# Designing a nanobody against a UrcA family protein

The surface this nanobody covers is a patch of helices and loops on a UrcA family protein from Pseudomonadota. All structures and changes in binding described here are predictions, not measurements.

Target: MRFSFVLALSSALLLQACAPAYENGHLSRFINRERETRDACLRAQARQQDDRASAADTVGRAAAASCNAQNDRLIQAMSTADPSGEAEITEAIRKDATMQATRYVLHQRAYPESSSVPYPQ

Starting nanobody: DVQLVESGGGVVQPGGSLRLSCVASGYTFSGQPNGWYRQAPGKEREKVAHIDSGGSTDYADSAKGRFTISRDESKNTVYLQMNSLRPEDTAAYYCRAFDKNEIVLYWGQGTLVTVSS

A model of the two together, with the target as the first chain:
């Protein structure tokens, strides 16, 4: 917002003309932190539970189930006072947890020597 | 890259009507849950109206019978028709979208509605 707005500007005009977008959920540091924490749990559990013989989606479901607490925190962070949309957010995030865990299983099977976090360049 | 742009707000007399529009770019409303929320100065944001991915609607008690949410998928637009407006409807109105595939919430910048004689 440029301050030289003096003014005579109404509060409504000032809010509309110069206001930054309301902080989006995906731009929120709180939501991003919960997402990162949930994903770290999924990756660790996918690695720990993968016997390399079971179907990847079976291991992925088990890994996701071991991260329910982290996933529930992400669900809570994504649920903004929207009781009518909360069920679809909850369902989508639970489905995403299983899908991501399954992807971690497939990735670590394909690249077993690099399944740990690589050294930063 | 996603933008939700609300329009249609303004100043109106009690008993009047306004139609709010929310046009999306970089995001498709079809098949996604969407809603209208409002926030009066000094108050918490509250749901006004919601339309789920299948098109079913739900409303806050304060809006029932007066407000109608709808989605025009061909125009990638969500509307809020507001009738019988009251001074307590004065607020900033925000369009909200959730992307089920990317697990992301989007909010518009808001459009101001003032109901005053």

Numbering runs sequentially along each chain, without an antibody scheme. Substitutions are always in the binder, and the residues they contact belong to the target. Each round is compared with the parent, the best design so far.

## Round 1

Problem: True or false: p.Phe98Leu is predicted to favor binding.

Solution: False; it strongly disfavors it. In CDR3, Phe98 rests against the target's Met78, Ile89 and Ala92. The variant has no reliable pose, perhaps because leucine cannot cover this nonpolar patch as a flat ring does.

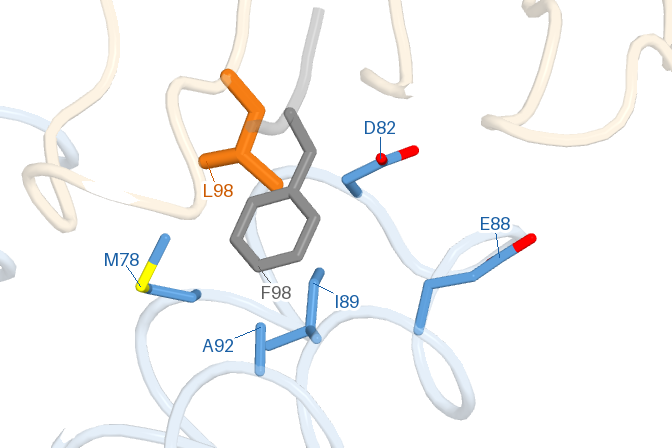
Close-up of p.Phe98Leu near Met78, Ile89 and Ala92, with the old side chain gray, the new one orange and target residues blue. Only one of the repeated predictions is pictured each time, with dashes for its possible hydrogen bonds; only those that persist from model to model count as bonds in the text.

## Round 2

Problem: Is p.Tyr106Ile expected to bind more tightly than the parent?

Solution: No, far less tightly. Tyr106 in CDR3 lies against the target's His26. Isoleucine removes the aromatic ring, and the variant cannot be placed with confidence.

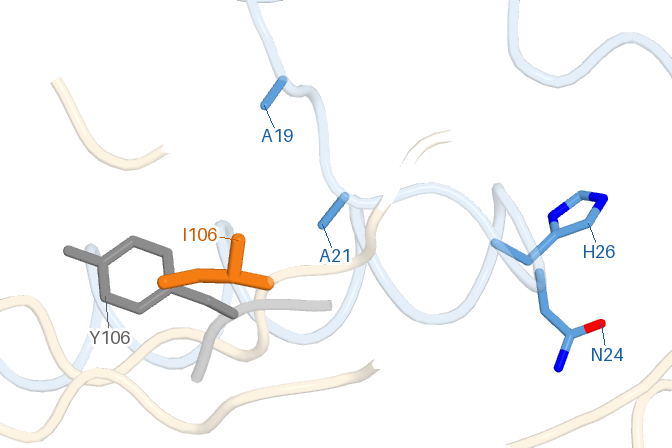
p.Tyr106Ile beside Asn24 and His26.

## Round 3

Problem: Would p.Phe98Trp with p.Lys100Tyr bind less well in the model?

Solution: Yes, much less well, with no dependable pose. Tryptophan may crowd the patch under Phe98, while tyrosine removes the charge of CDR3's Lys100, which grazes Glu88 and Ala92. Either could be responsible.

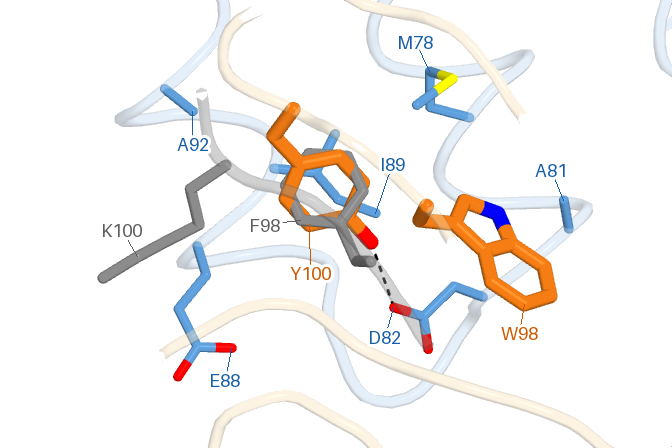
p.Phe98Trp and p.Lys100Tyr near Met78, Glu88, Ile89 and Ala92.

## Round 4

Problem: Would p.Pro33Lys with p.Lys100Ile hurt the binder's predicted grip?

Solution: Yes, badly. Pro33 in CDR1 touches Glu88. A lysine there might suit the acid, but the pair also removes a rigid proline and the charge at 100, and no convincing pose emerges.

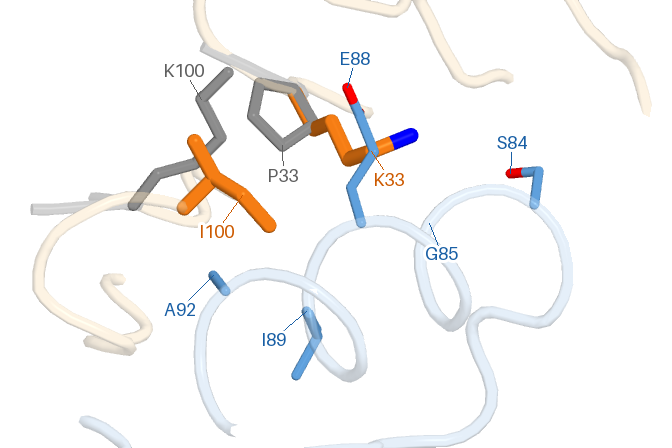
p.Pro33Lys and p.Lys100Ile on the earlier pose, near Glu88 and Ala92.

## Round 5

Problem: Say whether p.Tyr106Thr hurts or helps predicted binding.

Solution: It hurts greatly, leaving the pose uncertain. Like isoleucine, threonine puts a shorter, beta-branched side chain in place of the ring against His26. The cost could lie in that contact or in the shape of CDR3.

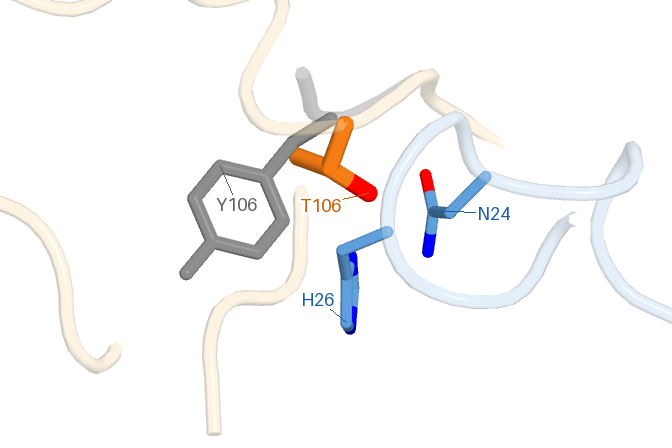
p.Tyr106Thr on the earlier pose, beside Asn24 and His26.

## Round 6

Problem: True or false: p.Pro33Tyr with p.Leu105Gly should favor binding in the model.

Solution: False; binding is strongly disfavored, and no pose is trustworthy. Leu105 in CDR3 touches Met78 and forms a backbone-to-backbone hydrogen bond with Gly25. Glycine removes the side chain and may loosen the loop, though the added bulk at 33, beside Glu88, could also matter.

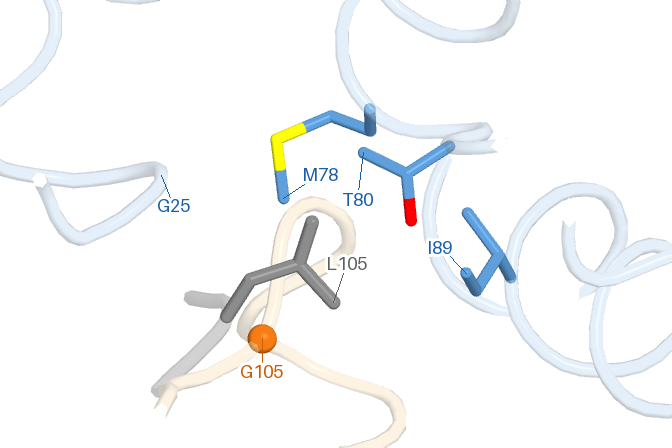
p.Leu105Gly on the earlier pose, near Gly25 and Met78.

## Round 7

Problem: Does p.Ser53Trp bind more tightly than the parent in the prediction?

Solution: No, far less tightly. Ser53 in CDR2 hydrogen-bonds to Glu88. Tryptophan trades that small hydroxyl for a double ring that probably does not fit, and the complex becomes uncertain.

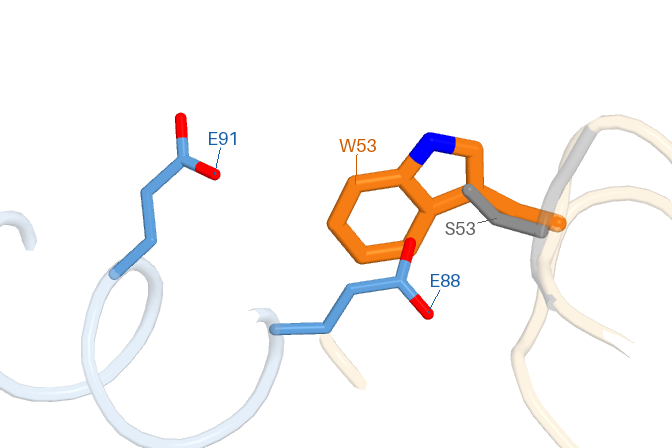
p.Ser53Trp on the earlier pose, near Glu88 and Glu91.

## Round 8

Problem: Is p.Phe98Leu with p.Leu105Tyr expected to bind less well?

Solution: Yes, much less well, without a credible pose. Both positions contact Met78 in the parent. Since p.Phe98Leu is damaging alone, this says little about tyrosine at 105.

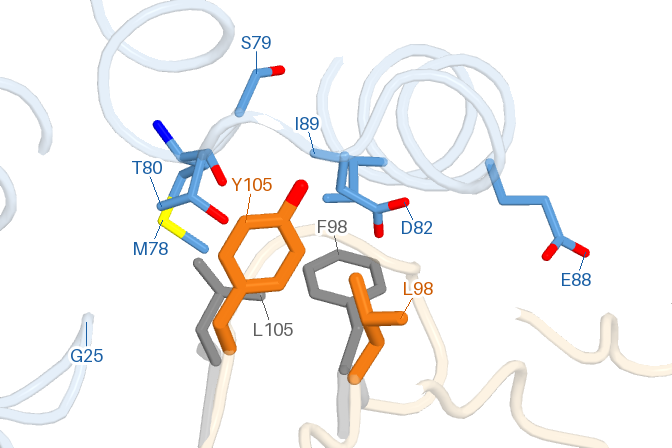
p.Phe98Leu and p.Leu105Tyr on the earlier pose, near Gly25, Met78 and Ile89.

## Round 9

Problem: Would p.Leu105Phe hurt the modelled grip?

Solution: No, it improves it, and this variant becomes the parent. Leucine's side chain meets Met78; phenylalanine also reaches Ile31, Ala81, Asp82 and Ile89, apparently filling a largely nonpolar hollow.

The pose shifts. The binder's Tyr37 gains a hydrogen bond to the Ala81 backbone, its Asp58 bonds to Ser84, and its Arg96 meets Asp82. Gone are the Gly25 bond, Arg45's packing against the target's Tyr22, and the contacts of Val104 and Tyr106 with His26. That last contact is evidently dispensable here, so it may not explain rounds 2 and 5.

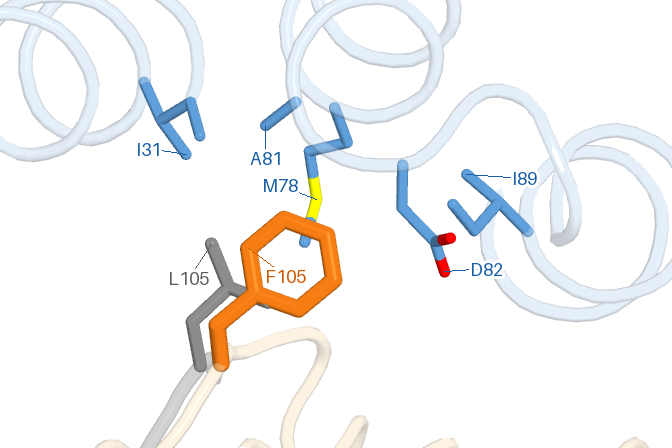
p.Leu105Phe among Ile31, Met78, Ala81, Asp82 and Ile89, with the old binder laid onto the new pose.

## Round 10

Problem: Say whether p.Arg96Tyr hurts or helps computed binding.

Solution: Neither, so the parent stays. Arg96 in CDR3 forms a salt bridge with Asp82 and a hydrogen bond to the Ala81 backbone. Tyrosine gives up both but touches and hydrogen-bonds to Asp82. The pose shifts, bringing the binder's Arg45 and Trp107 against Tyr22, and Trp107 against Glu23, which may offset the losses.

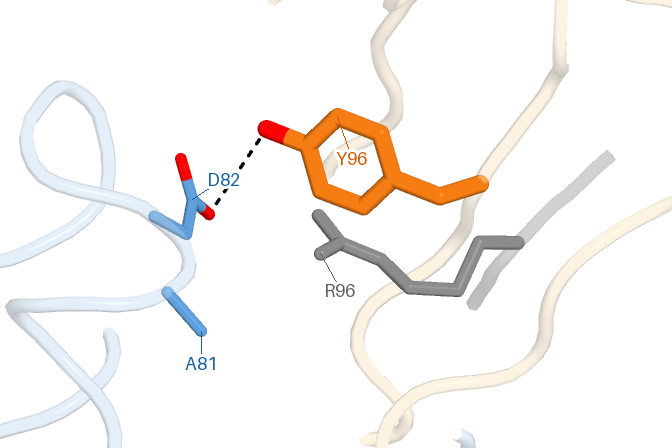
p.Arg96Tyr beside Ala81 and Asp82.

## Round 11

Problem: True or false: p.Ile103Glu is predicted to favor binding.

Solution: False; it strongly disfavors it, and no firm pose is found. Ile103 in CDR3 sits against Met78, Ala92, Ile93 and the target's Asp96, with its backbone bonded to Arg35. Glutamate probably suffers from placing a negative charge among nonpolar groups and beside another acid.

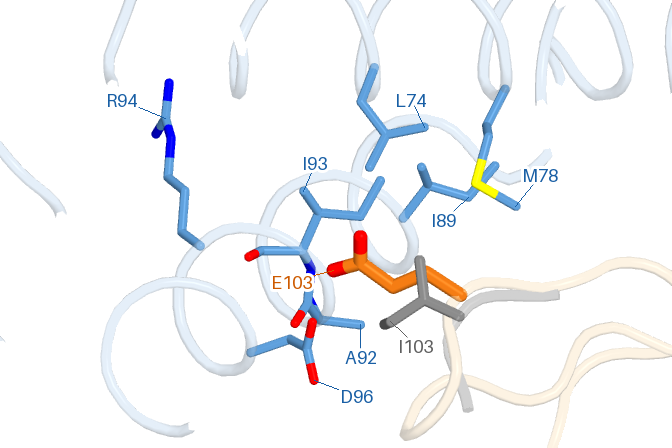
p.Ile103Glu on the earlier pose, near Met78, Ala92, Ile93 and Asp96.

## Round 12

Problem: Is p.Asp52Glu expected to bind more tightly than the parent?

Solution: No, far less tightly. Both acids at this CDR2 position lie close to the like-charged Glu88. The longer one may worsen the repulsion; the pose shifts, and the binder's Asp58 loses its hydrogen bond to Ser84.

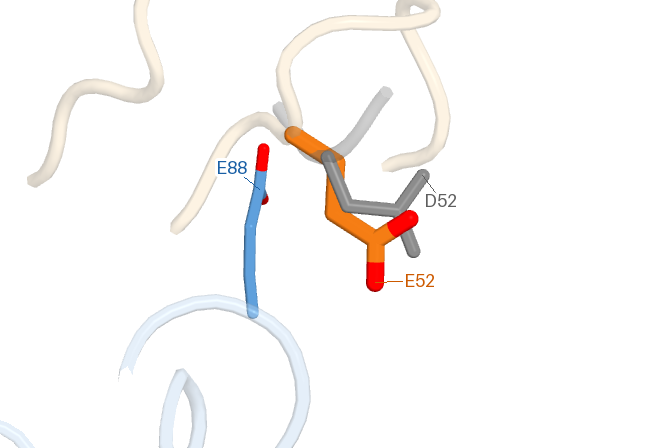
p.Asp52Glu beside Glu88.

## Round 13

Problem: Would p.Asp58Tyr with p.Phe98Tyr bind less well in the model?

Solution: Yes, much less well, with no reliable placement. The first replaces Ser84's hydrogen-bond partner in CDR2; the second brings a hydroxyl to the nonpolar Met78, Ile89 and Ala92. Their effects cannot be separated.

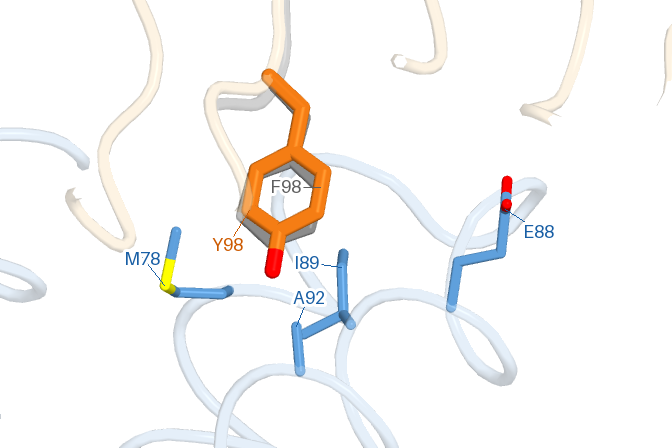
p.Phe98Tyr on the earlier pose, near Met78, Ile89 and Ala92.

## Round 14

Problem: Would p.Ser53Gln hurt the predicted grip?

Solution: Yes, severely, and the pose is doubtful. Ser53 now bonds to Glu88 through both backbone and side chain. Glutamine can also donate hydrogen bonds, but is probably too long for so close an approach.

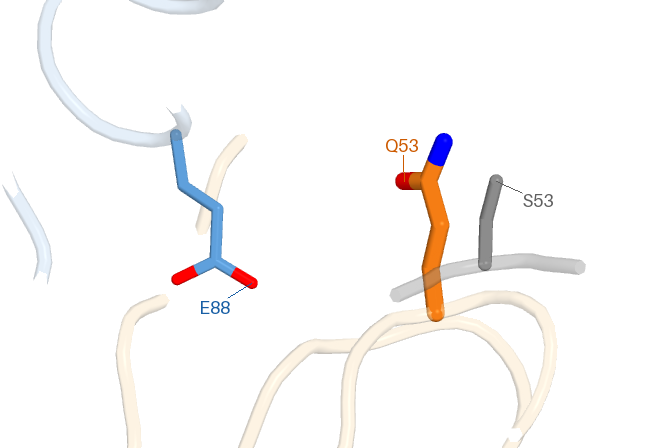
p.Ser53Gln beside Glu88.

## Round 15

Problem: Say whether p.Phe105Trp hurts or helps modelled binding.

Solution: It hurts greatly, and no clear pose remains. The hollow lined by Ile31, Met78, Ala81, Asp82 and Ile89 seems to have room for one ring but not two.

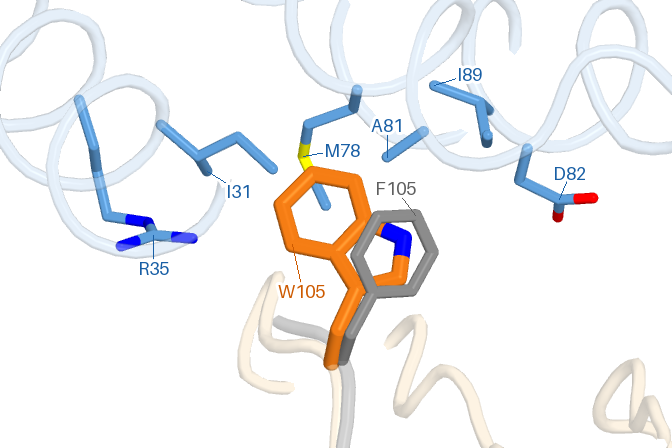
p.Phe105Trp on the earlier pose, among Ile31, Met78, Ala81, Asp82 and Ile89.

## Round 16

Problem: True or false: p.Arg96Lys with p.Ile103Val is expected to favor binding.

Solution: True, and both pass into the new parent. Lysine still touches Asp82 but loses the salt bridge and the Ala81 bond. Valine keeps the backbone bond to Arg35 and the contacts with Ala92, Ile93 and the target's Asp96, but leaves Met78. The binder's Lys100 also leaves Ala92. These losses do not explain the gain, and neither substitution can be credited alone.

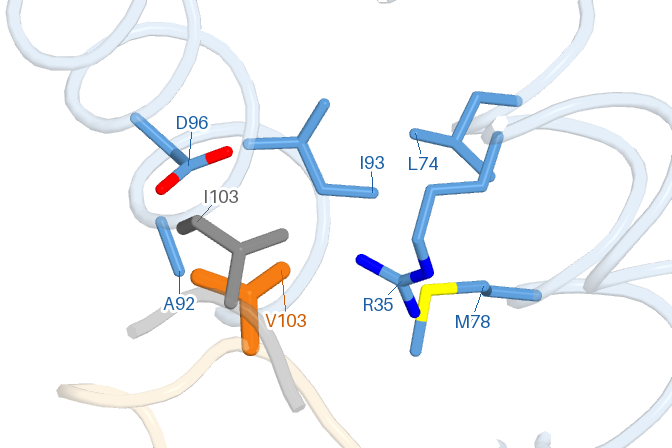
p.Ile103Val near Arg35, Met78, Ala92, Ile93 and Asp96.

## Round 17

Problem: Does p.Ser53Met bind more tightly in the prediction?

Solution: No, far less tightly, with no believable pose. Methionine cannot supply serine's side-chain bond to Glu88. Like tryptophan and glutamine it is also larger, which suggests that space is limited.

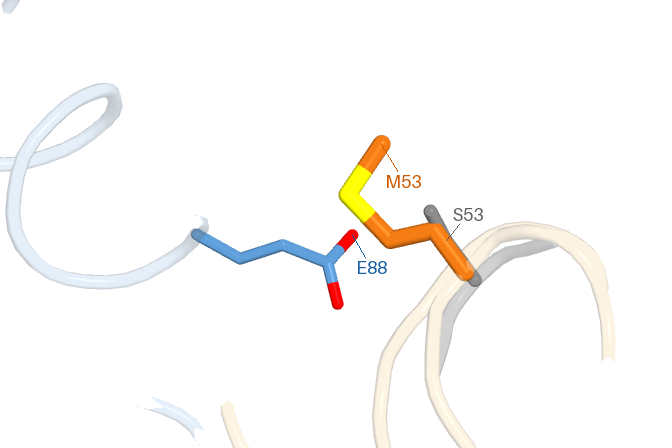
p.Ser53Met on the earlier pose, beside Glu88.

## Round 18

Problem: Is p.Lys96His with p.Phe105Tyr expected to bind less well?

Solution: Yes, much less well. Histidine still touches Asp82. Tyrosine stays in the hollow and hydrogen-bonds to the Met78 backbone, but loses the packing and backbone bond that Phe105 makes with Glu23 in this parent. The pose shifts, and the binder's Asp58 no longer nestles against Ser84. The new bond apparently fails to compensate, though either substitution could be the cause.

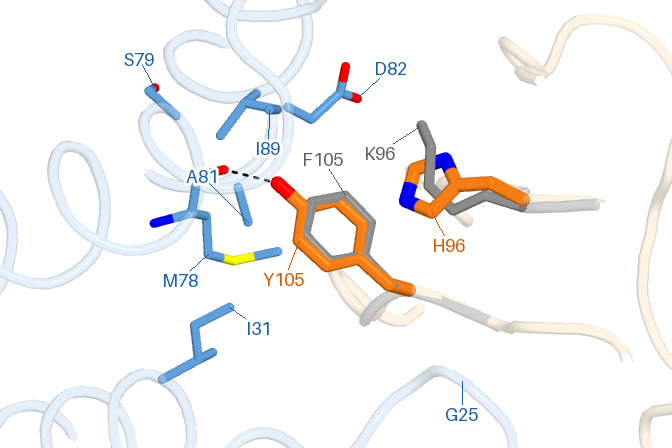
p.Lys96His and p.Phe105Tyr near Ile31, Met78, Ala81 and Asp82, with the old binder laid onto the new pose.

## The final design

The best design comes from round 16 and carries p.Arg96Lys, p.Ile103Val and p.Leu105Phe. It is predicted to bind far better than the start, with a confidently modelled interface.

Final nanobody: DVQLVESGGGVVQPGGSLRLSCVASGYTFSGQPNGWYRQAPGKEREKVAHIDSGGSTDYADSAKGRFTISRDESKNTVYLQMNSLRPEDTAAYYCKAFDKNEVVFYWGQGTLVTVSS

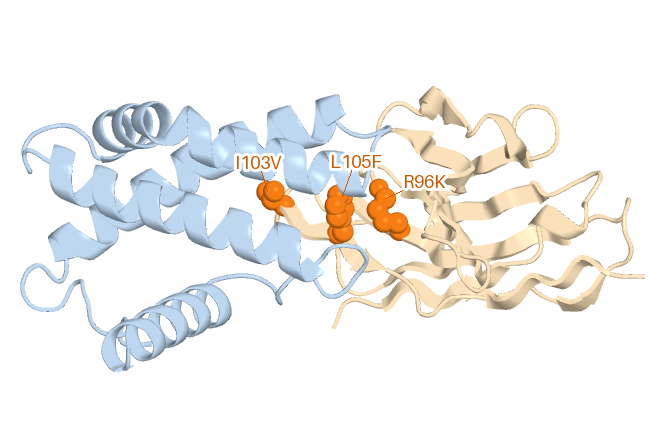
The final complex, with the target pale blue, the binder pale orange and side chains that differ from the start as orange spheres.

## What this target wants

The predictions favor a nonpolar CDR3 core: Phe98 against Met78, Ile89 and Ala92, Phe105 in the neighboring hollow, and valine or isoleucine at 103 against Ala92 and Ile93. Leucine at 98, tryptophan at 105 and glutamate at 103 are each strongly disfavored.

Around that core, they favor polar partners. The target's Glu88 takes hydrogen bonds from a small Ser53 and a salt bridge from Lys100. Its Ser84 bonds to Asp58 and framework Lys47, and its Ala81 and Asp82 to framework Tyr37. Binder position 96 is more tolerant, with arginine, tyrosine or, alongside Val103, lysine next to Asp82.

The models argue against enlarging Ser53 or lengthening the acid at 52. They also favor keeping Tyr106 and, less certainly, Pro33, which is only ever changed together with another position.